Researcher: The target is 8-oxo-dGTP diphosphatase from Cyanobacteriota.

Target sequence: MSETSSFPPHKIIGVAVIWNDQKQILIDRRRPEGAMGGLWEFPGGKIEPGETIQECIQREISEELGIVIEVGEHLITIDHTYTNLRVTLTVHHCCHVTGVPQPLESDEIRWVTLEELEQFTFPKANTQIIAALKRELEIGHGALGIGHGE

Starting minibinder sequence: DVYEELKEHFSEELNDEQVEQFLEFLEEYGFDLEEILEALDEGDEEAFDELEFLIYVVFHFDFR

This is the structural model for those sequences.
């Protein structure tokens, strides 16, 4: 029987790396007047009570982009703990299934290759996501179109 | 005072309204504002980086 104890609130954020059939990743740009305006980002949002991480990511992507995705394998977890708050970003590979992406909550969206990501400015936290993607490419991991045909 | 110092340190990330919103977040979660400002005044890079991360998550993912 687990103990019930007082822990700081734990905010879990689902983040999607969304791939299409052209080996491109979907990214969006924050509106210029918003906080950190003009920076690019991977889409996602805060988990709600009763959701799995897959449900959270699917819901957030539908709200932000108007598309249906399939949530795949975990890529990386980014965890920050403060005295009265814990924040965890859990990042998953996803596949675009249906719909035409729309920038419903952003200034702009783009499909870009992994190599092209270096041309865009992201918040510092997202550089860990990009590094994880590059690491997977180097060791041949990345089933969504980065397989070897030899 | 606290408002003005946050505004100075994060003028590229936040406008005036967002500084106010971020200050409300910091108060809600019990961050020691005096300790934060002292660290920023001393040029504590780690304190700046942690605040920048909090700004990113608060405004990117709507922590309200």
């Amino acid at each position: 029987m687990s103990e019930t104890s007082s822990f700081p609130p734990h905010k879990i954020i689902g983040v999607a790396v969304i791939w299409n059939d052209q080996k491109q990743i979907l990214i969006d740009r924050r509106r210029p007047e918003g906080a950190m305006g003009g920076l690019w980002e991977f889409p996602g949002g805060k988990i709600e009570p009763g959701e799995t991480i897959q449900e959270c990511i699917q819901r957030e992507i539908s709200e932000e982009l108007g598309i249906v995705i399939e949530v795949g394998e975990h890529l990386i977890t980014i965890d920050h703990t403060y005295t009265n708050l814990r924040v965890t970003l859990t990042v998953h590979h996803c596949c675009h299934v249906t719909g035409v992406p729309q920038p419903l909550e952003s200034d702009e969206i783009r499909w870009v290759t992994l190599e092209e990501l270096e041309q865009f400015t992201f918040p510092k936290a997202n550089t860990q996501i990009i590094a994880a993607l590059k690491r997977e490419l180097e060791i041949g991991h990345g089933a969504l179109g980065i397989g070897h045909g030899e | 005072d606290v408002y003005e110092e946050l505004k100075e340190h994060f003028s590229e990330e936040l406008n005036d309204e967002q500084v106010e919103q971020f200050l409300e977040f910091l108060e809600e979660y019990g961050f020691d504002l005096e300790e934060i400002l002292e660290a920023l005044d001393e040029g504590d890079e780690e304190a700046f980086d942690e605040l920048e991360f909090l700004i990113y998550v608060v405004f990117h993912f709507d922590f309200r």

Modeller: All structures and binding outcomes here are computational estimates, and none has been measured.

Researcher: The first mutant is E13L/Q18D. Binder loop residue E13 touches target M36, their backbones hydrogen-bonded, and Q18 in helix 2 rests against target A35. Does the binder attach better afterward?

Modeller: Yes, it is predicted to attach better, and this becomes the baseline. L13 and D18 keep the same contacts, so these don't explain the gain, and neither replacement can be credited alone.

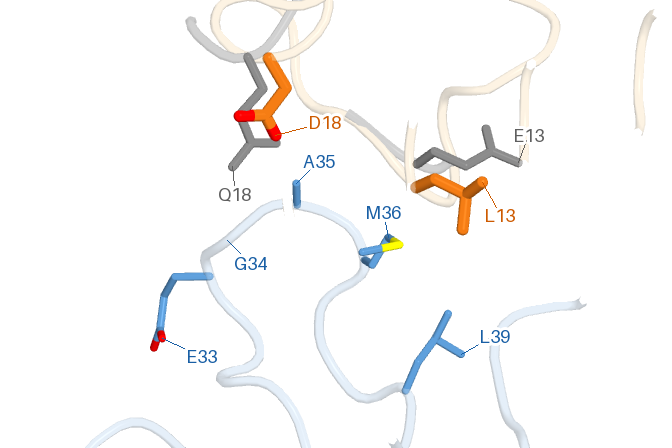
E13L/Q18D near target G34, A35 and M36, with old side chains gray, new ones orange and target residues blue. Throughout, dashed lines are the polar contacts of just the one model drawn; the text counts only contacts that most of the models share.

Researcher: In binder helix 4, F53 lies against target H80, V87, L89 and A125. Y56 contacts target M36, L89, P123 and A125 and hydrogen-bonds to N126. F53T/Y56Q: good idea or bad?

Modeller: Bad idea; predicted binding drops sharply. T53 has no lasting contact, and Q56 reaches only target M36 and P123. Smaller polar side chains probably leave this largely hydrophobic surface uncovered, though the pair doesn't show each one's share.

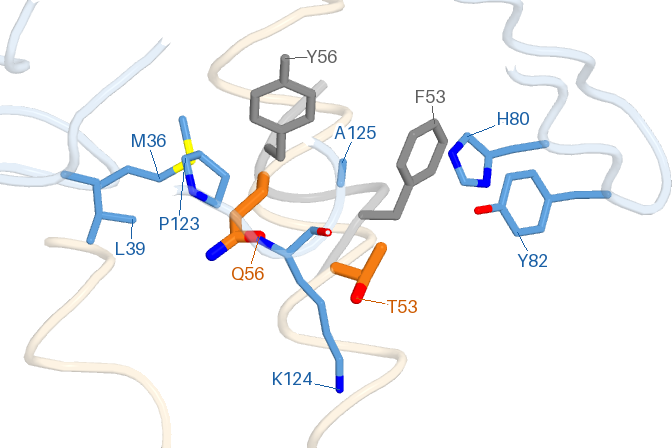
F53T/Y56Q near target M36, H80, P123 and A125.

Researcher: Binder Q21, in helix 2, makes no regular contact, while E50, in helix 4, leans on target Y82. Any binding benefit from Q21E/E50D?

Modeller: None. It's a predicted liability. E21 stays clear of the target, while D50 hydrogen-bonds to target H80 and, through its backbone, Y82. Binder I55 loses target M36. The shorter aspartate may shift how helix 4 sits, but its effect isn't isolated.

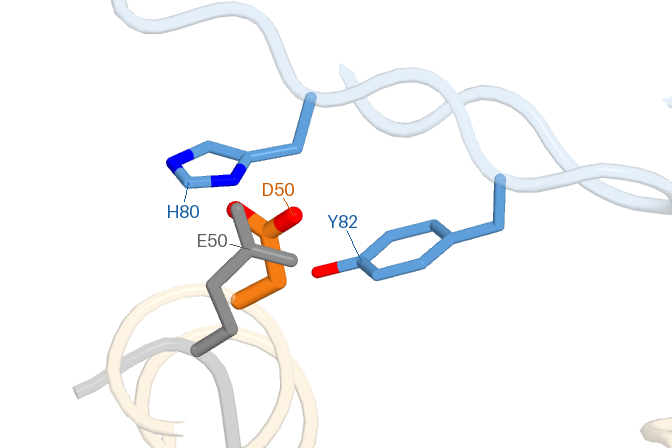
E50D beside target H80 and Y82.

Researcher: D62, in the binder's end loop, only grazes target K46. Is D62L likely to harm binding?

Modeller: No, it is predicted to be neutral, and the baseline keeps D62. Leucine lies against target K11 and K46, and binder Y29 gains a hydrogen bond to K11, but binder F63 loses target K11 and L85. The gains and losses may cancel.

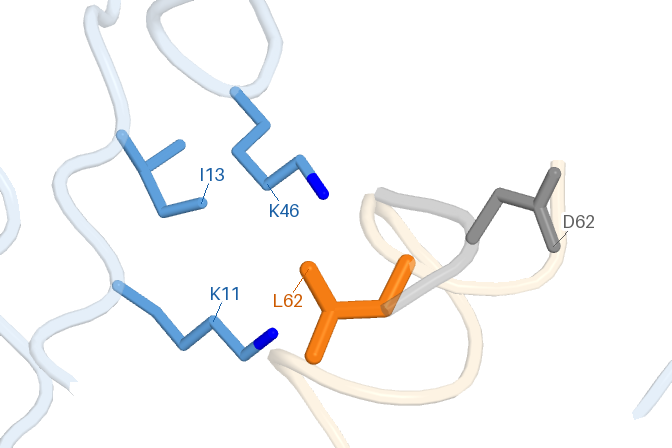
D62L near target K11, I13 and K46.

Researcher: Binder H60, in helix 4, sits against target E41 and hydrogen-bonds to it and to the backbone of target F42. Tell me whether H60S gains or loses affinity.

Modeller: It gains predicted affinity, so the baseline becomes E13L/Q18D/H60S. Serine keeps just the hydrogen bond to E41, and binder I55 loses target M36. Fewer contacts don't readily explain a gain; perhaps a small hydroxyl satisfies the glutamate with less crowding than a ring.

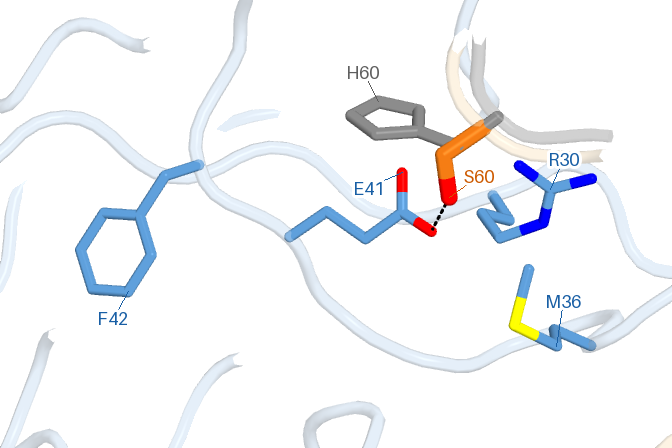
H60S near target R30, E41 and F42.

Researcher: Binder E24, in helix 2, has no stable target partner. E50 now hydrogen-bonds to target H80 and Y82 and rests on the latter. Say whether E24D/E50D hurts or helps.

Modeller: It hurts predicted binding. D50 has only a backbone hydrogen bond to Y82, and binder L13 loses its hold on target M36. Both mutants containing E50D fare worse, which suggests glutamate's reach matters, but E24D could be responsible here.

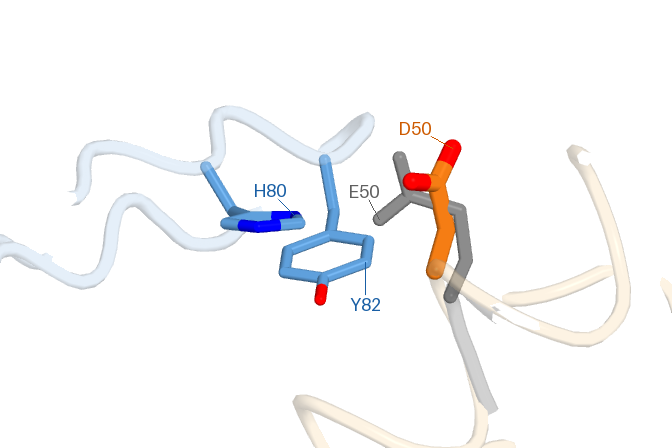
E50D with target H80 and Y82.

Researcher: Neither binder Q21 nor E46, in helix 4, consistently touches the target. Does Q21E/E46Q attach better than the baseline?

Modeller: No, modelled binding is about as before, so neither is kept. Both new residues stay off the target, and net charge is unchanged. Tolerance of Q21E here points toward E50D as the problem in Q21E/E50D, without proving it.

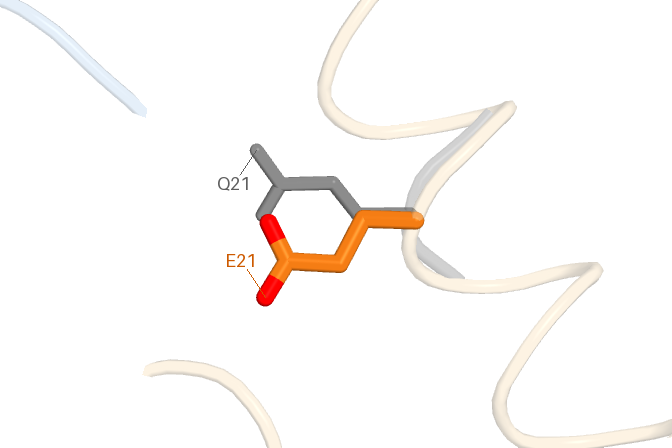
Q21E, with no target residue close enough to draw.

Researcher: With S60 in the baseline, the backbone of binder D62 hydrogen-bonds to target K46. D62L in this setting: good idea or bad?

Modeller: Neither, really. Predicted binding holds steady, and D62 stays. Leucine again meets target K11 and K46, plausibly along the lysines' hydrocarbon stems. Losses elsewhere may offset that, including binder D18's contacts with target A35.

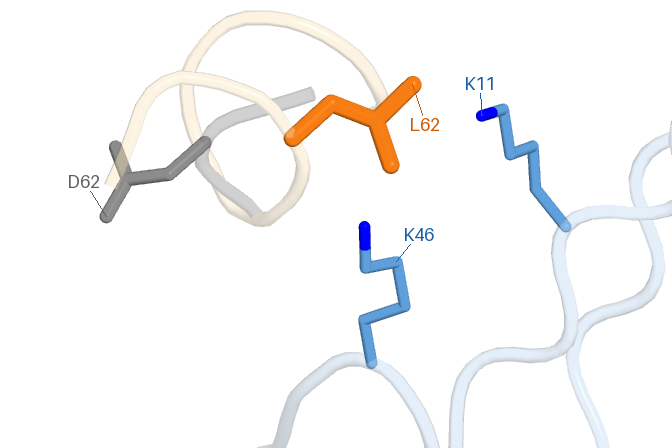
D62L beside target K11 and K46.

Researcher: Binder E17, in helix 2, has no persistent target contact. Any benefit from reversing its charge with E17R?

Modeller: No predicted benefit, no harm, and the baseline stands. Arginine finds no partner either, so charge at this position probably matters little to the interface.

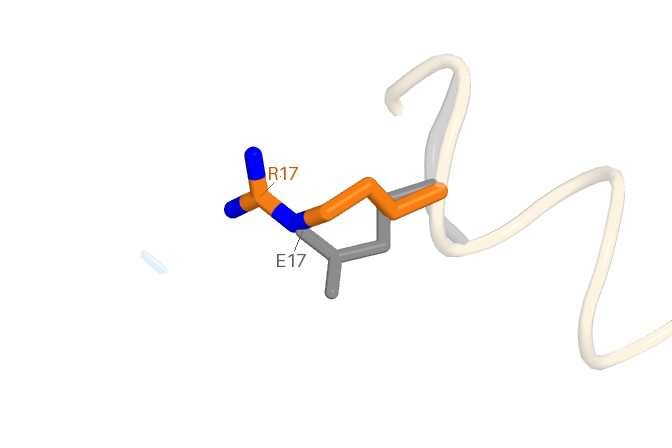
E17R, with no target residue within drawing range.

Researcher: Binder F53 currently nestles against target H80, V87 and L89. Is F53L likely to be harmful?

Modeller: Yes, it is expected to harm binding. Leucine only brushes target H80, Y82 and A125, and binder E50 loses its side-chain hydrogen bonds to H80 and Y82. Being hydrophobic seems insufficient here; the broad ring probably supplies the reach to V87 and L89.

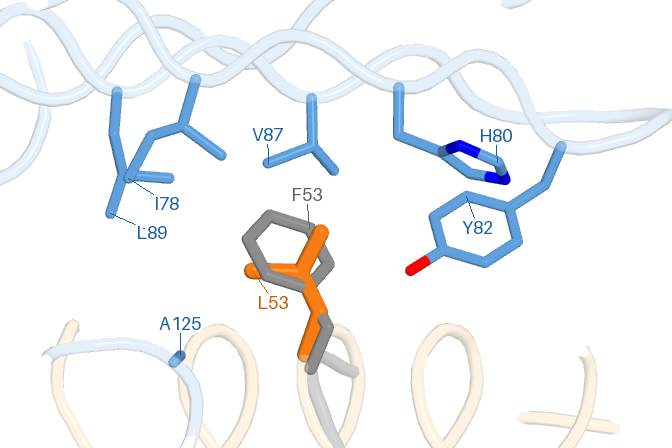
F53L among target H80, Y82, V87, L89 and A125.

Researcher: Binder L13 touches target M36 and shares a backbone hydrogen bond with it, while D62 has its backbone bond to target K46. Does L13F/D62Y gain or lose affinity?

Modeller: It loses predicted affinity. F13 keeps the backbone bond but no longer fits against M36. Y62 contacts target K11 and K46, while binder F63 loses target K11 and I13. Either new ring could be disturbing local packing, and their effects can't be separated.

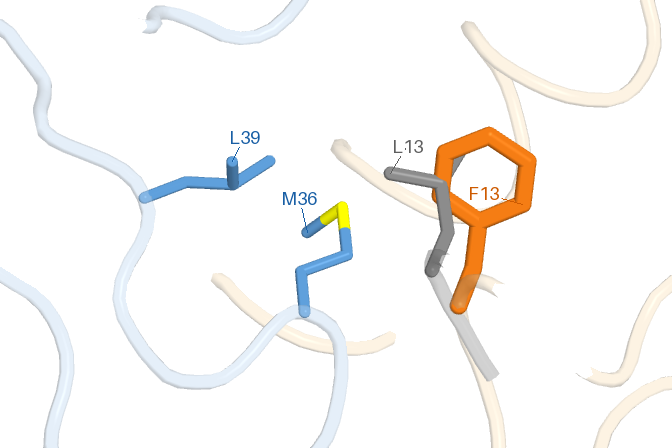
L13F near target M36 and L39.

Researcher: D62A trims the binder residue whose backbone bonds to target K46 down to a methyl side chain. Does that hurt or help?

Modeller: It hurts, by the prediction. A62 makes no sustained contact, so even the backbone bond goes. Aspartate may hold the loop in a bonding position, and leucine may compensate by touching the lysines, whereas alanine does neither.

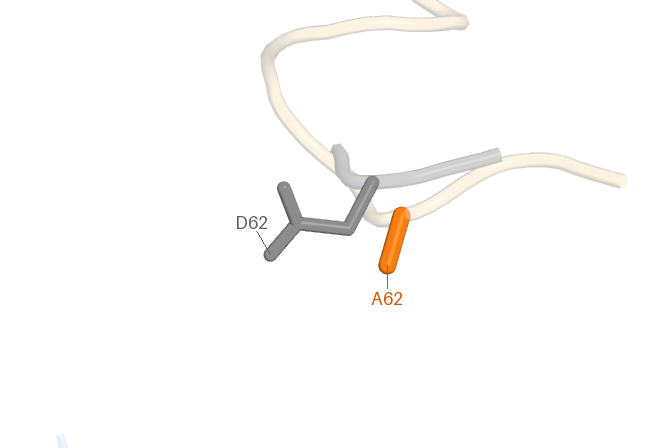
D62A, with no target residue near enough to show.

Researcher: E24D now comes alone, shortening a binder side chain that has no regular target contact. Does the binder attach better?

Modeller: No, it is computed to attach less well. D24 also stays off the target. Binder D18 loses target A35 while other contacts appear, which offers no clear explanation. The earlier E24D/E50D loss therefore can't be assigned simply to E50D.

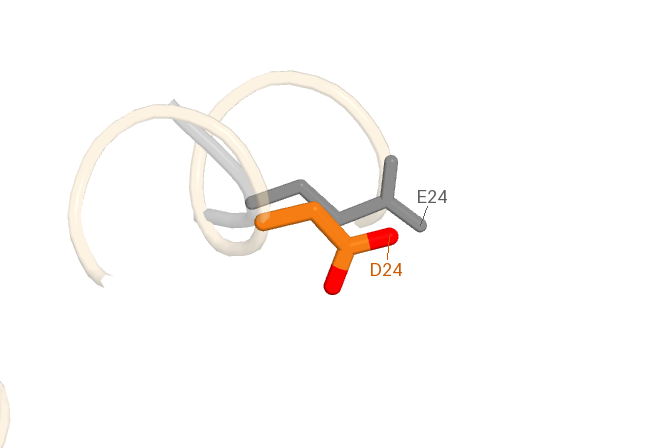
E24D, with no target residue close enough to appear.

Researcher: Binder Y56 lies against target L89, P123, A125 and N126, hydrogen-bonding to the last. Y56V: good idea or bad?

Modeller: Bad idea; modelled binding falls steeply. Valine touches only target M36 and P123, just as glutamine does. Tyrosine probably suits this site because its ring spans a nonpolar patch while its hydroxyl offers a hydrogen bond.

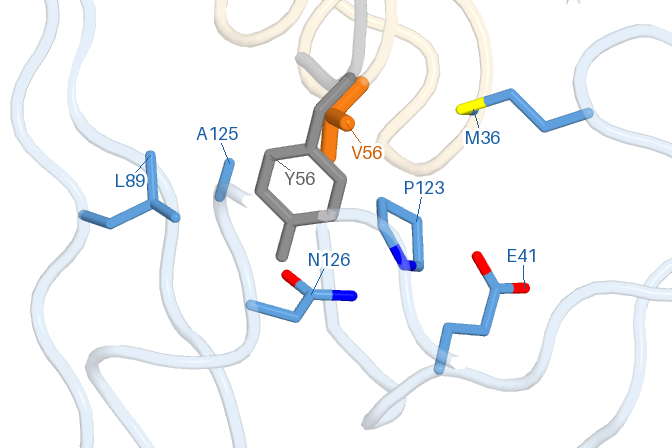
Y56V near target M36, L89, P123, A125 and N126.

Researcher: Binder F61, in helix 4, covers target I13, G44 and G45. Any benefit from F61L?

Modeller: None; the prediction makes it a liability. Leucine keeps target I13 and picks up L89 but leaves the glycines, and binder D62 and F63 both lose target K46. Glycines leave the backbone exposed, and a flat ring probably lies against it better than a branched chain.

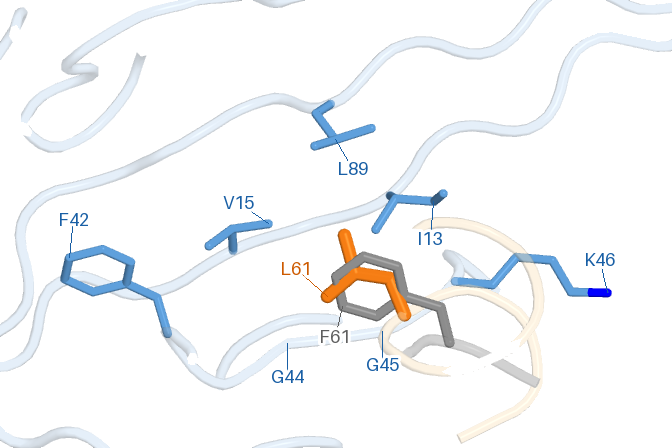
F61L among target I13, G44, G45 and L89.

Researcher: F53I puts isoleucine in place of the binder ring that meets target H80, V87 and L89. Is that likely to be harmful?

Modeller: Yes, the predicted harm is large. I53 contacts target H80 and A125 but misses V87 and L89, and binder E50 loses its hydrogen bond to H80. Isoleucine lacks the ring's reach, and branching close to the helix backbone may make it a poorer fit than leucine.

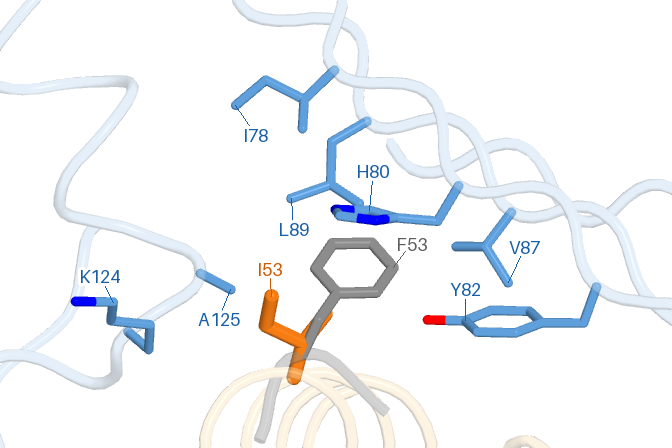
F53I among target H80, V87, L89 and A125.

Researcher: Binder I55, in helix 4, only skims target M36. Say whether I55L hurts or helps.

Modeller: It hurts predicted binding. Leucine's contact is just as faint, but binder L13 stops resting against M36. The altered branching may disturb how the binder surrounds that methionine.

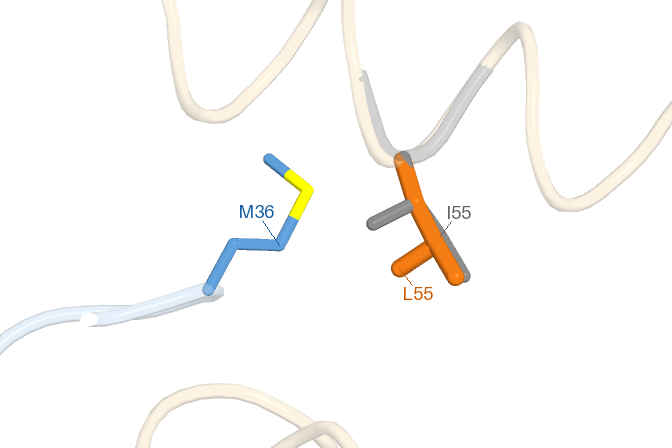
I55L beside target M36.

Researcher: Which design is best overall?

Modeller: E13L/Q18D/H60S. It is predicted to bind far better than the starting design, and its interface is modelled with confidence.

Final sequence: DVYEELKEHFSELLNDEDVEQFLEFLEEYGFDLEEILEALDEGDEEAFDELEFLIYVVFSFDFR

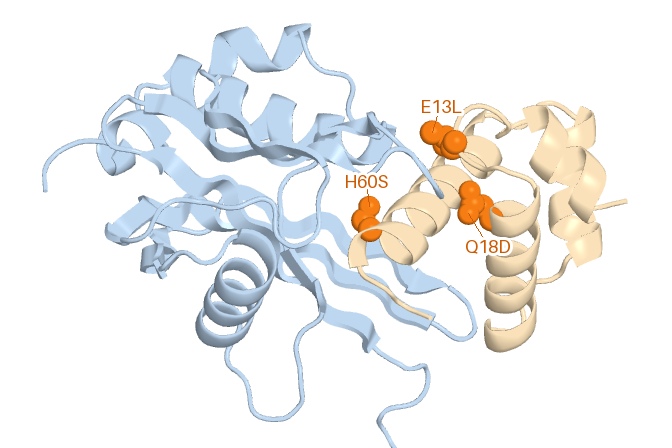
The final complex, with the target pale blue, the binder pale orange and side chains that differ from the start as orange spheres.

Researcher: What does this target want from a binder?

Modeller: The predictions favor aromatic side chains along binder helix 4: F53 against target H80, V87 and L89; Y56 across target L89, P123 and A125, bonding to N126; and F61 over target I13, G44 and G45. They prefer small, polar serine to histidine at binder position 60, facing target E41. Less certainly, they prefer glutamate at 50, reaching target H80 and Y82. Binder L13 and D18 are favored as a pair beside target M36 and A35, and position 62 accepts aspartate or leucine near target K46.

Changing charge at binder positions 17, 21 and 46 brings no predicted gain. The predictions argue against alanine at 62, the L13F/D62Y pair, and even the conservative E24D and I55L. Above all, they argue against trading the rings at 53 and 56 for smaller side chains.